Target, a DUF3107 domain-containing protein from Schaalia (possibly one domain of it): MNITVGLRAVPREITLDVDMTHDDLFHAVDAALQSGVSLRLSDTRGEKFLFPAQSIGYVQVAAQQKHRVGFSIQ

Starting antibody Fv: VH: QVQLQQSGPGLVKPSQTLSLTCAISGDSVSSSKNAWNWIRQSPSRGLEWLGRIYYLLEQFNDYALSVKSRITINPDTSKNQFSLQLNSVTPEDTAVYYCARADLLGGVGLDIWGQGTLVTVSS VL: DIQMTQSPSSLSASVGDRVTITCRASQTINNFLAWYQQKPGKAPKLLIYAANKLESGVPSRFSGSGSGTDFTLTISSLQPEDFATYYCQQSINLPTFGQGTKVEIK

The two are predicted to dock like this:
């Protein structure tokens, strides 16, 4: 699943490929935004990311592309 | 209704490991909705949050920086409990220890507490 | 770690007084602040969460305000059962408590 994390106070977003369900992702995001725990993610390559709760501006899940086969153009 | 019941020894010798257990009823230690915390309180330092365990796909542990090198918090899902282990204790670790729940989704603070356990670290 | 500093350390007040306790964070904590009441020999009791939201079952004379770094707990009309120590707590990443404010009834 391809996601984008928008950060406060930095001009750029961070895009990740994560191995999570939508429900697990939004549950983790809700926990961070409501309780102050850090958002912790692992990408599909095993890289680990930690986003402090106050740094999170938004989280976006990329729309599924049902017709893409392999590496087709947009 | 959720209740937390603490157990463990109240006297520990210096350099040994402090071990406490918190049993959960009415909820699950592996629930993804809550974090399970240990806090201690002494007259000289007041309330100190020590650490927590929670599950978001996998187990995560957070520990206060002051104890991070000595603390471990483990779940026991078969007994619906979580434990505190604090290594290499000194008399400065003498305190009343509490377990407590936090609701991760509600933004609520520590809303349910155990009864407290006085642990004295003395020769 | 984010340090939480409460003022005053202790106070004495009469029944019916308006009591104000402040809490200051060493850096912004947005609204990730809770207030607790603790009576001798008891565990702390949650009063206020998210800076200004009243926990269920807590009397409406308790209120919280503030955001960012400066926060206030107010008891609008002090009652005899409000004799206690009050703690603030921030919950960003690694929670920390203030040192406490002891409220004594004259």
């Amino acid at each position: 699943m391809n996601i984008t994390v928008g950060l406060r106070a930095v001009p750029r977003e961070i895009t990740l490929d994560v191995d999570m369900t939508h429900d697990d992702l939004f549950h983790a995001v809700d926990a961070a935004l409501q309780s102050g725990v850090s958002l912790r993610l692992s990408d599909t390559r095993g890289e680990k990311f930690l986003f402090p709760a106050q740094s999170i501006g938004y989280v976006q899940v990329a729309a599924q592309q049902k017709h893409r086969v392999g590496f087709s153009i947009q | 209704q959720v209740q937390l019941q603490q157990s463990g020894p109240g006297l520990v010798k210096p350099s040994q490991t402090l071990s406490l257990t918190c049993a959960i009823s009415g909820d699950s230690v592996s629930s993804s909705k809550n974090a399970w915390n240990w806090i201690r309180q002494s007259p000289s330092r007041g309330l100190e949050w020590l650490g927590r365990i929670y599950y978001l796909l996998e187990q995560f542990n957070d520990y206060a920086l002051s104890v991070k090198s000595r603390i471990t918090i483990n779940p026991d899902t078969s007994k619906n409990q979580f434990s505190l282990q604090l290594n290499s204790v000194t008399p400065e670790d003498t305190a009343v220890y509490y377990c407590a729940r936090a609701d991760l989704l509600g933004g609520v603070g520590l809303d349910i507490w155990g009864q407290g356990t006085l642990v004295t670290v003395s020769s | 770690d984010i340090q939480m500093t409460q003022s005053p350390s202790s106070l004495s007040a009469s029944v019916g007084d308006r009591v104000t306790i402040t809490c200051r964070a060493s850096q912004t904590i947005n609204n990730f602040l809770a207030w607790y009441q603790q009576k001798p020999g008891k565990a702390p009791k949650l009063l206020i969460y998210a800076a200004n939201k009243l926990e269920s079952g807590v009397p409406s004379r308790f209120s919280g305000s503030g955001s960012g770094t400066d926060f206030t707990l107010t008891i609008s009309s002090l009652q005899p059962e409000d004799f206690a120590t009050y703690y603030c707590q921030q919950s960003i990443n690694l929670p920390t408590f203030g040192q406490g404010t002891k409220v004594e009834i004259k």

The site centres on the target's helical stretch from H27 to S35 and the loop after it. The heavy chain covers the helix and reaches target M20, V37 and R40, while the light chain meets L33 to G36, S38, A53 and Q54. Numbering is sequential along each chain, not by an antibody scheme. All structures and binding effects here are computed, not measured, and may be mistaken.

## Variant 1

The edits are heavy-chain L56->D and F60->A. L56 packs on target H27, A28 and A31, and F60 lies against target R40. Against the running best, still the starting design, this variant loses on predicted affinity.

No reliable pose emerges. A charge facing the helix's alanines and the loss of a ring beside arginine could each be costly.

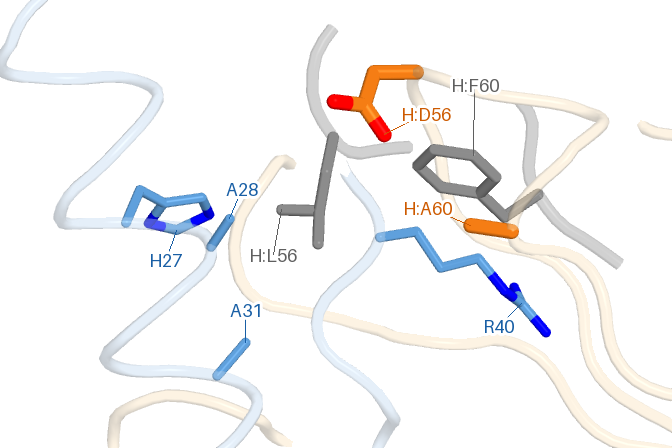
Heavy-chain L56->D and F60->A laid onto the earlier pose by target H27, A28, A31 and R40, with old side chains gray, new ones orange and target residues blue. Here and below, any dashes link polar atoms that lie close in one sampled model; the discussion ignores those that don't recur across predictions.

## Variant 2

Heavy-chain L56->D now comes with L57->A. L56 covers the helix, and L57 touches target M20 and D24. With these edits, the binder is predicted to grip the target worse.

Its placement is again uncertain. The shared aspartate is a suspect, though neither variant isolates it.

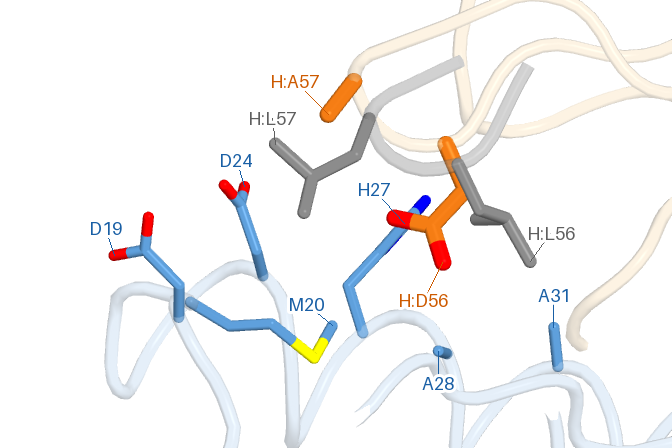
Heavy-chain L56->D and L57->A laid onto the earlier pose near target M20, D24, H27, A28 and A31.

## Variant 3

Heavy-chain L105->Y and G107->H enlarge CDR-H3. L105 rests on target H27 and D30, and G107 grazes Q34 and S35. The computed consequence is that binding worsens.

The model finds no dependable pose. Two new rings may crowd a loop lying close to the helix.

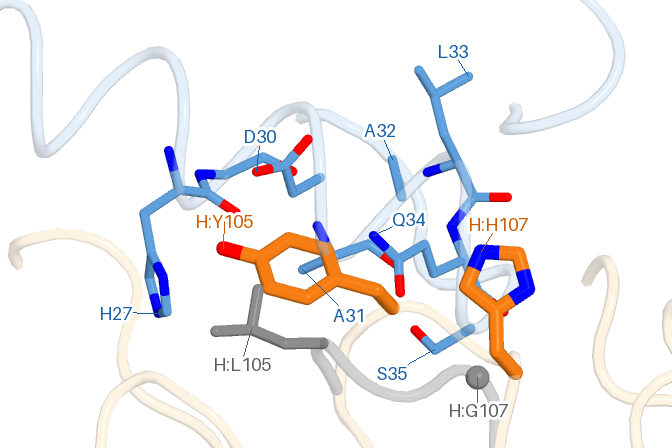
Heavy-chain L105->Y and G107->H laid onto the earlier pose along target H27 to S35.

## Variant 4

The heavy-chain edits are R52->I, Y54->H, L56->K and L104->V. R52 brushes target V37, Y54 packs on it and hydrogen-bonds to R40, L56 covers the helix, and L104 sits on A31 and V37. Next to the running best, this variant is expected to bind worse.

The new contacts cannot be read with confidence. Much of the cover over the nonpolar A31 and V37 patch changes at once, so no single edit takes the blame.

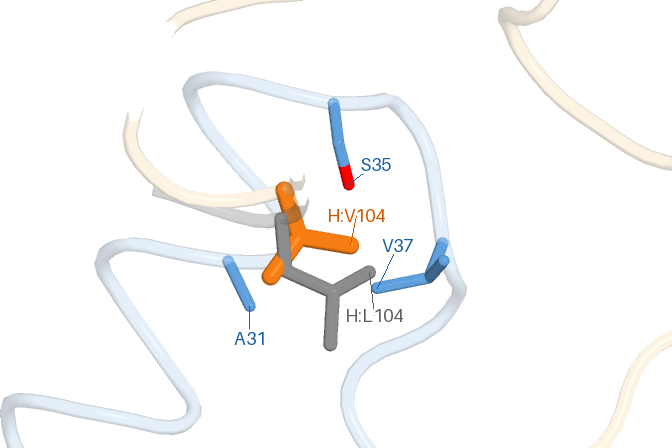
Heavy-chain L104->V laid onto the earlier pose by target A31, S35 and V37.

## Variant 5

Heavy-chain L56->R alone replaces the leucine on target H27, A28 and A31. The model suggests that it probably impairs binding.

No convincing pose results, but this time the edit is isolated. Aspartate, lysine and arginine here all appear in losing variants, suggesting that this patch, largely alanine methyl groups, cannot repay the cost of burying either charge. The starting design remains the running best.

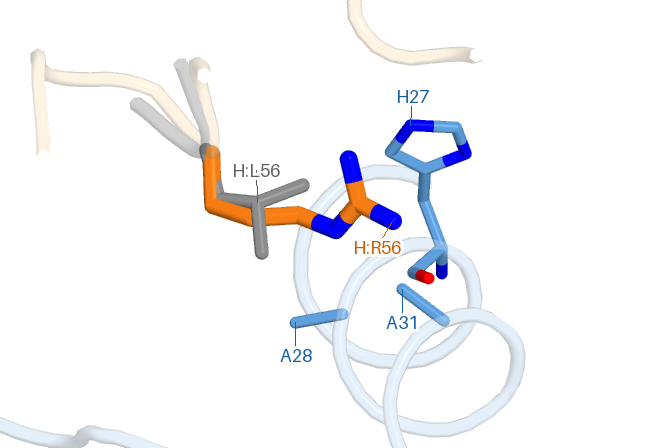
Heavy-chain L56->R laid onto the earlier pose by target H27, A28 and A31.

## Variant 6

The edits are heavy-chain S32->N and V108->A. S32 packs on target H27 and hydrogen-bonds to it through backbone and side chain, while V108 has no steady contact. Provided both are present, the binder's hold is predicted to tighten, and they carry forward.

N32 keeps the packing and the backbone bond only, and light-chain N93 loses its bond to target S38. A108 now packs on target S35. The smaller residue may let CDR-H3 settle closer, though the credit cannot be divided.

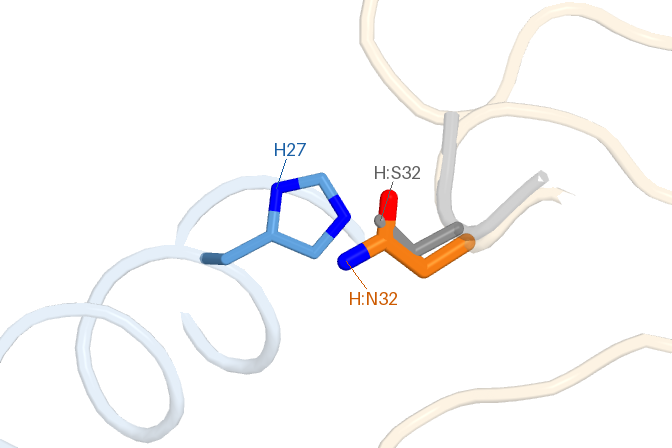
Heavy-chain S32->N beside target H27.

## Variant 7

Heavy-chain N61->Y and G106->L replace residues that only skim target R40 and Q34, respectively. Against the running best, this variant ties on predicted affinity and is not kept.

Y61 still only skims R40, and L106 finds no steady partner, so the added bulk seems to go unused. Heavy-chain L56 slips off target A31, and L104 off V37, without evident cost.

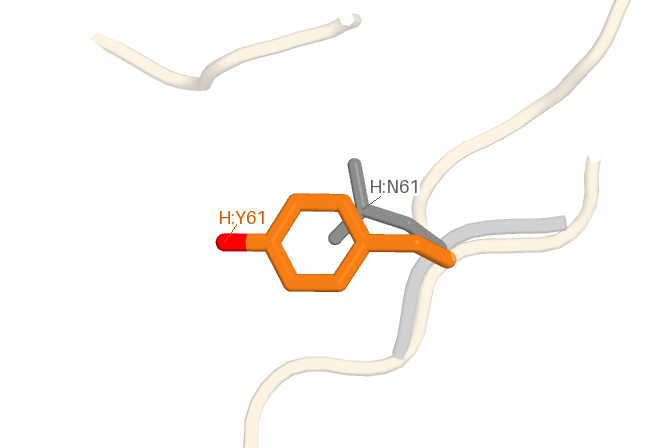
Close-up of heavy-chain N61->Y, with no target residue near enough to draw.

## Variant 8

The edits are heavy-chain F60->L, against target R40, and light-chain F32->M, where the ring spans target L33 to G36. With them, the modelled binder grips the target worse.

L60 still meets R40, but M32 covers only Q34 and S35. Light-chain S91 loses its bond to the target S35 backbone, and heavy-chain L104 trades V37 packing for a backbone bond to S35. A flat ring probably covers the helix end better than methionine, though losing the ring beside R40 may also matter.

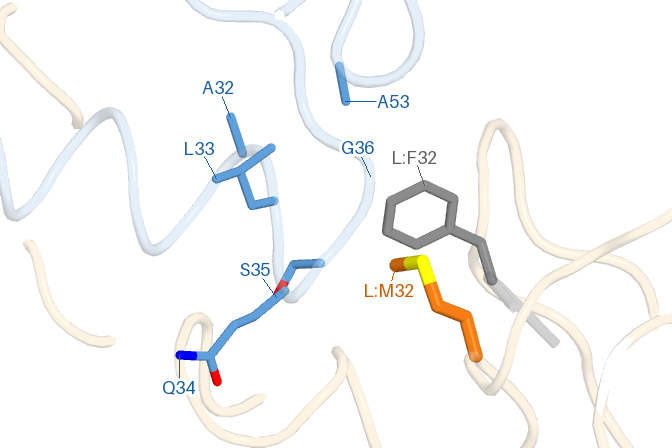
Light-chain F32->M against target A32 to G36 and A53.

## Variant 9

Heavy-chain Y54->R accompanies light-chain I92->Y. Y54 packs on target V37, and I92 on target Q54. The computed consequence is that binding worsens sharply.

There is no trustworthy pose. Arginine would put a positive charge on a nonpolar contact near target R40, a plausible penalty, but the bulkier Y92 could contribute.

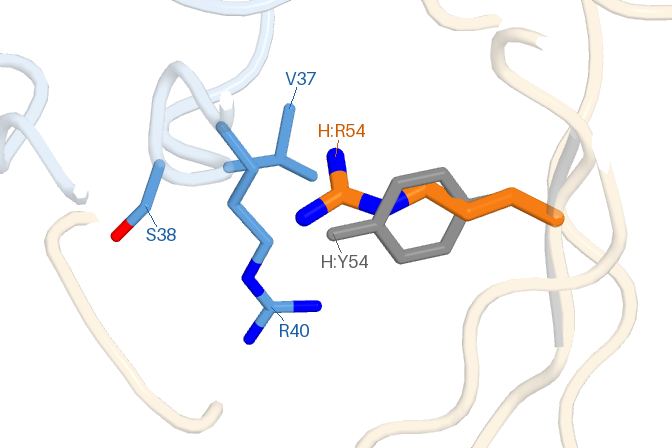
Heavy-chain Y54->R laid onto the earlier pose near target V37, S38 and R40.

## Variant 10

Light-chain N30->D changes a residue in faint contact with target Q54. Next to the running best, this variant is predicted to bind better, and it takes over.

D30 forms a salt bridge with target R8 and a hydrogen bond to Q54. Light-chain T28 gains a backbone bond to Q54, while heavy-chain L104 loses its packing on V37. Aspartate is about the size of asparagine, so the gain likely comes from pairing its charge with R8.

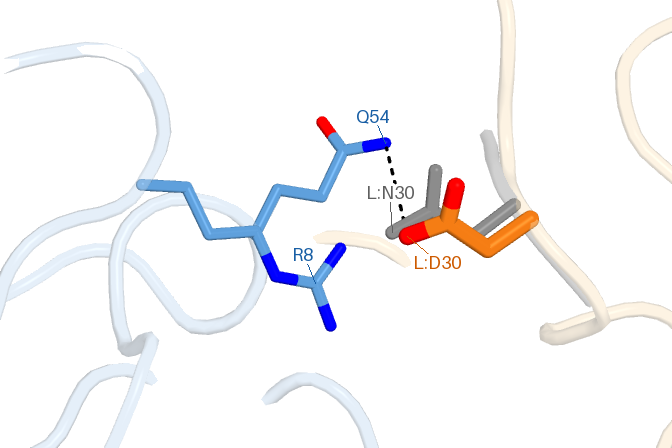
Light-chain N30->D with target R8 and Q54.

## Variant 11

The edits are light-chain F32->Y and I92->L. F32 lies across target L33 to G36, and I92 touches Q54. By the model, the pair probably improves binding, and both carry forward.

Y32 keeps the ring's packing and adds a hydrogen bond to the target L33 backbone, while L92 stays on Q54. Helix ends offer unpaired carbonyls, which makes the new hydroxyl the likelier contributor, though it is not tested alone.

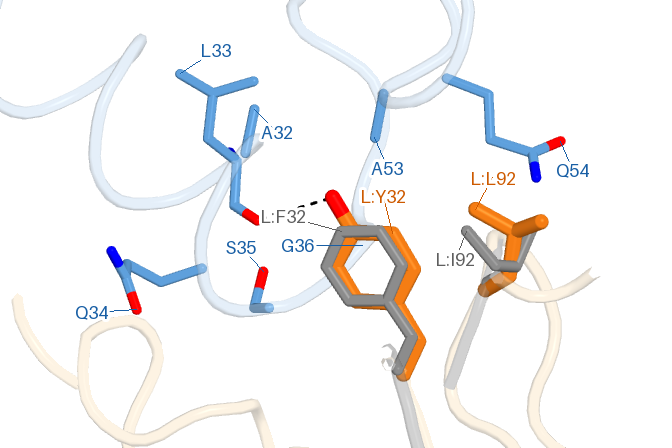
Light-chain F32->Y and I92->L by target A32 to G36, A53 and Q54.

## Variant 12

Heavy-chain R52->H joins light-chain I29->F, Y32->I and S91->L. R52 and I29 graze target V37 and Q54, respectively. Y32 covers the helix end and bonds to L33, and S91 bonds to the S35 backbone. With all four present, the hold is expected to loosen greatly.

H52 and F29 stay marginal, I32 packs only on target Q34 and S35, and L91 hardly reaches S35 and G36. Both hydrogen bonds vanish, as do light-chain D30's bond to Q54 and some heavy-chain packing on A31 and S35. As with methionine, losing the ring at 32 is a plausible cause.

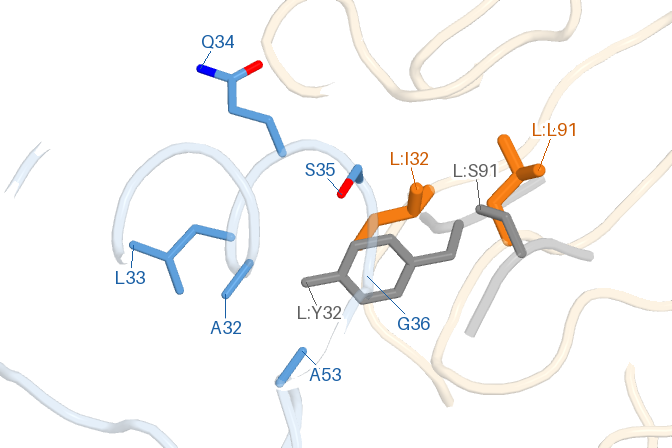
Light-chain Y32->I and S91->L by target A32 to G36 and A53.

## Variant 13

The edits are heavy-chain L57->N and A102->L with light-chain S91->L and N93->E. L57 touches target M20 and D24, A102 has no steady partner, S91 bonds to the S35 backbone, and N93 pairs backbones with G36. Against the running best, this variant wins on predicted affinity, and all four carry forward.

N57 keeps M20, L102 packs on S35, and E93 retains the G36 bond while reaching P52. L91 makes only glancing contacts, so serine's bond appears dispensable. Heavy-chain R52 and L104 now pack on target V37, and Y54 bonds to R40. Heavy-chain L104 and A108 give up packing on S35, and light-chain D30 its Q54 bond. Better cover of V37 may explain the gain, but no edit is isolated.

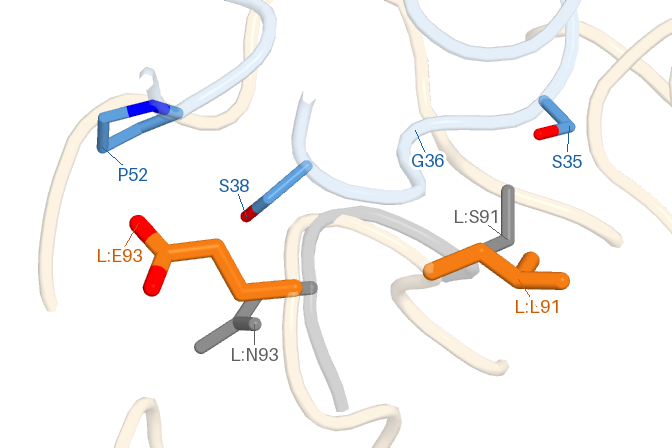
Light-chain N93->E and S91->L near target S35, G36, S38 and P52.

## Variant 14

Heavy-chain G106->K and light-chain I29->V alter residues without steady target contact. With them, the binder is predicted to grip about the same, and neither is kept.

K106 just brushes target Q34, and V29 stays out of contact. Light-chain Y32 gains packing on Q34 as heavy-chain R52 loses it on V37. Position 106 seems peripheral, tolerating both leucine and lysine.

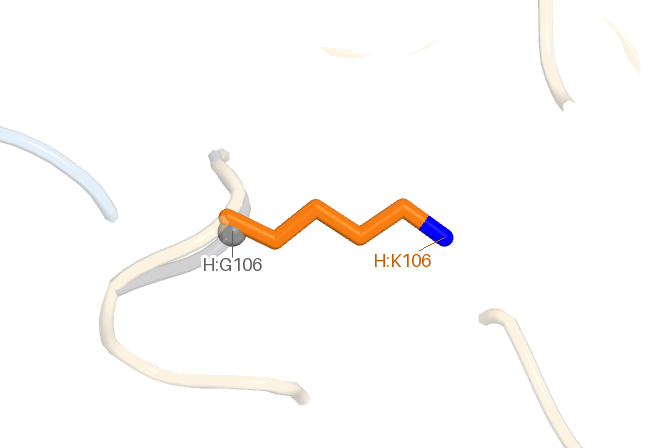
Close-up of heavy-chain G106->K, with no target residue near enough to draw.

## Variant 15

Heavy-chain A108->E replaces an alanine whose backbone now hydrogen-bonds to that of target Q34. The computed consequence is that binding worsens.

E108 has no steady contact. Packing is lost from heavy-chain L102 on target S35, heavy-chain L104 on A31 and light-chain Y32 on A53. New bonds from light-chain D30 to Q54, and E93 to S38 and A53, do not compensate. A long, charged side chain probably keeps CDR-H3 from seating closely.

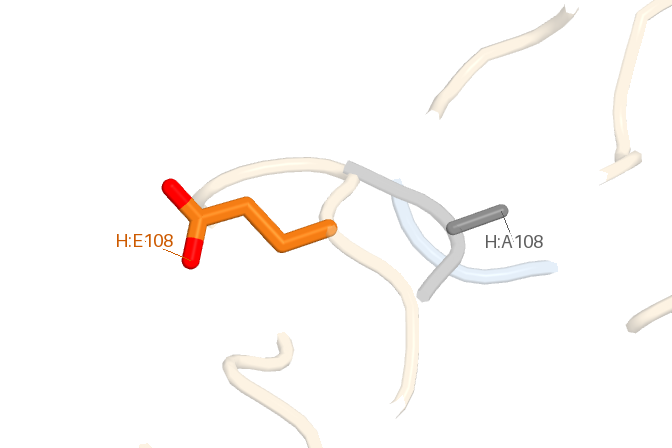
Heavy-chain A108->E with the old binder laid onto the new pose and no target residue near enough to draw.

## Variant 16

Heavy-chain L105->F, G107->S and A108->L come with light-chain T28->I. L105 packs on target H27, D30 and A31, G107 grazes Q34 and S35, and A108 and T28 make backbone bonds to Q34 and Q54, respectively. Next to the running best, this variant is predicted to bind far worse.

F105 and I28 keep the old contacts, S107 has none that last, and L108 packs on Q34 and S35 but loses the backbone bond. Light-chain D30 regains Q54, while heavy-chain L102 and L104 lose S35 and V37. Added bulk may again unseat CDR-H3, though the edits cannot be separated.

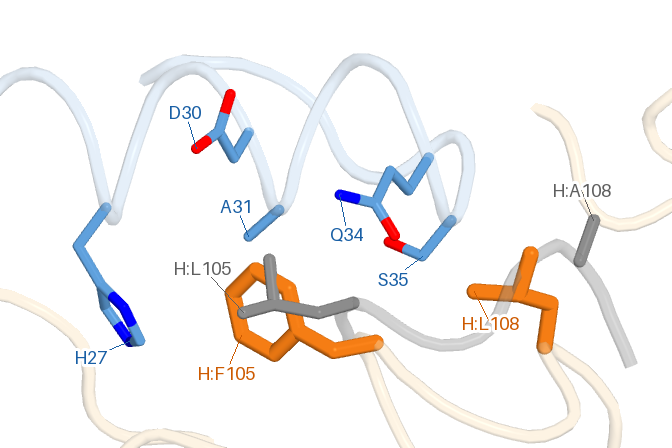
Heavy-chain L105->F and A108->L by target H27, D30, A31, Q34 and S35.

## What the target wants

The overall best is variant 13, predicted to bind far better than the start. It carries heavy-chain S32->N, L57->N, A102->L and V108->A, and light-chain N30->D, F32->Y, S91->L, I92->L and N93->E.

Final sequence: VH: QVQLQQSGPGLVKPSQTLSLTCAISGDSVSSNKNAWNWIRQSPSRGLEWLGRIYYLNEQFNDYALSVKSRITINPDTSKNQFSLQLNSVTPEDTAVYYCARLDLLGGAGLDIWGQGTLVTVSS VL: DIQMTQSPSSLSASVGDRVTITCRASQTIDNYLAWYQQKPGKAPKLLIYAANKLESGVPSRFSGSGSGTDFTLTISSLQPEDFATYYCQQLLELPTFGQGTKVEIK

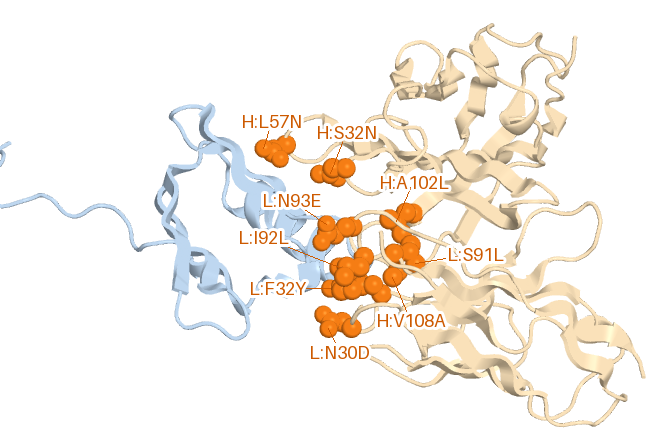
The final complex, with the target pale blue, the binder pale orange and side chains that differ from the start as orange spheres.

The predictions favor nonpolar cover along the target helix and V37, supplied by heavy-chain L56, L102, L104, L105 and Y54. They favor acids where the target offers arginine: light-chain D30 at R8 and, untested but retained, heavy-chain D62 at R40, which F60 also flanks. The helix end suits an aromatic ring at light-chain 32, preferably tyrosine. Backbone bonds from heavy-chain 32 and 108 and light-chain 28 and 93 complete the interface, and 108 does best as a small alanine.

The predictions argue against charge at heavy-chain 56 or 108. Less firmly, because those edits come in groups, they disfavor replacing the rings at heavy-chain 54 and 60 or light-chain 32, and enlarging heavy-chain 105, 107 or 108.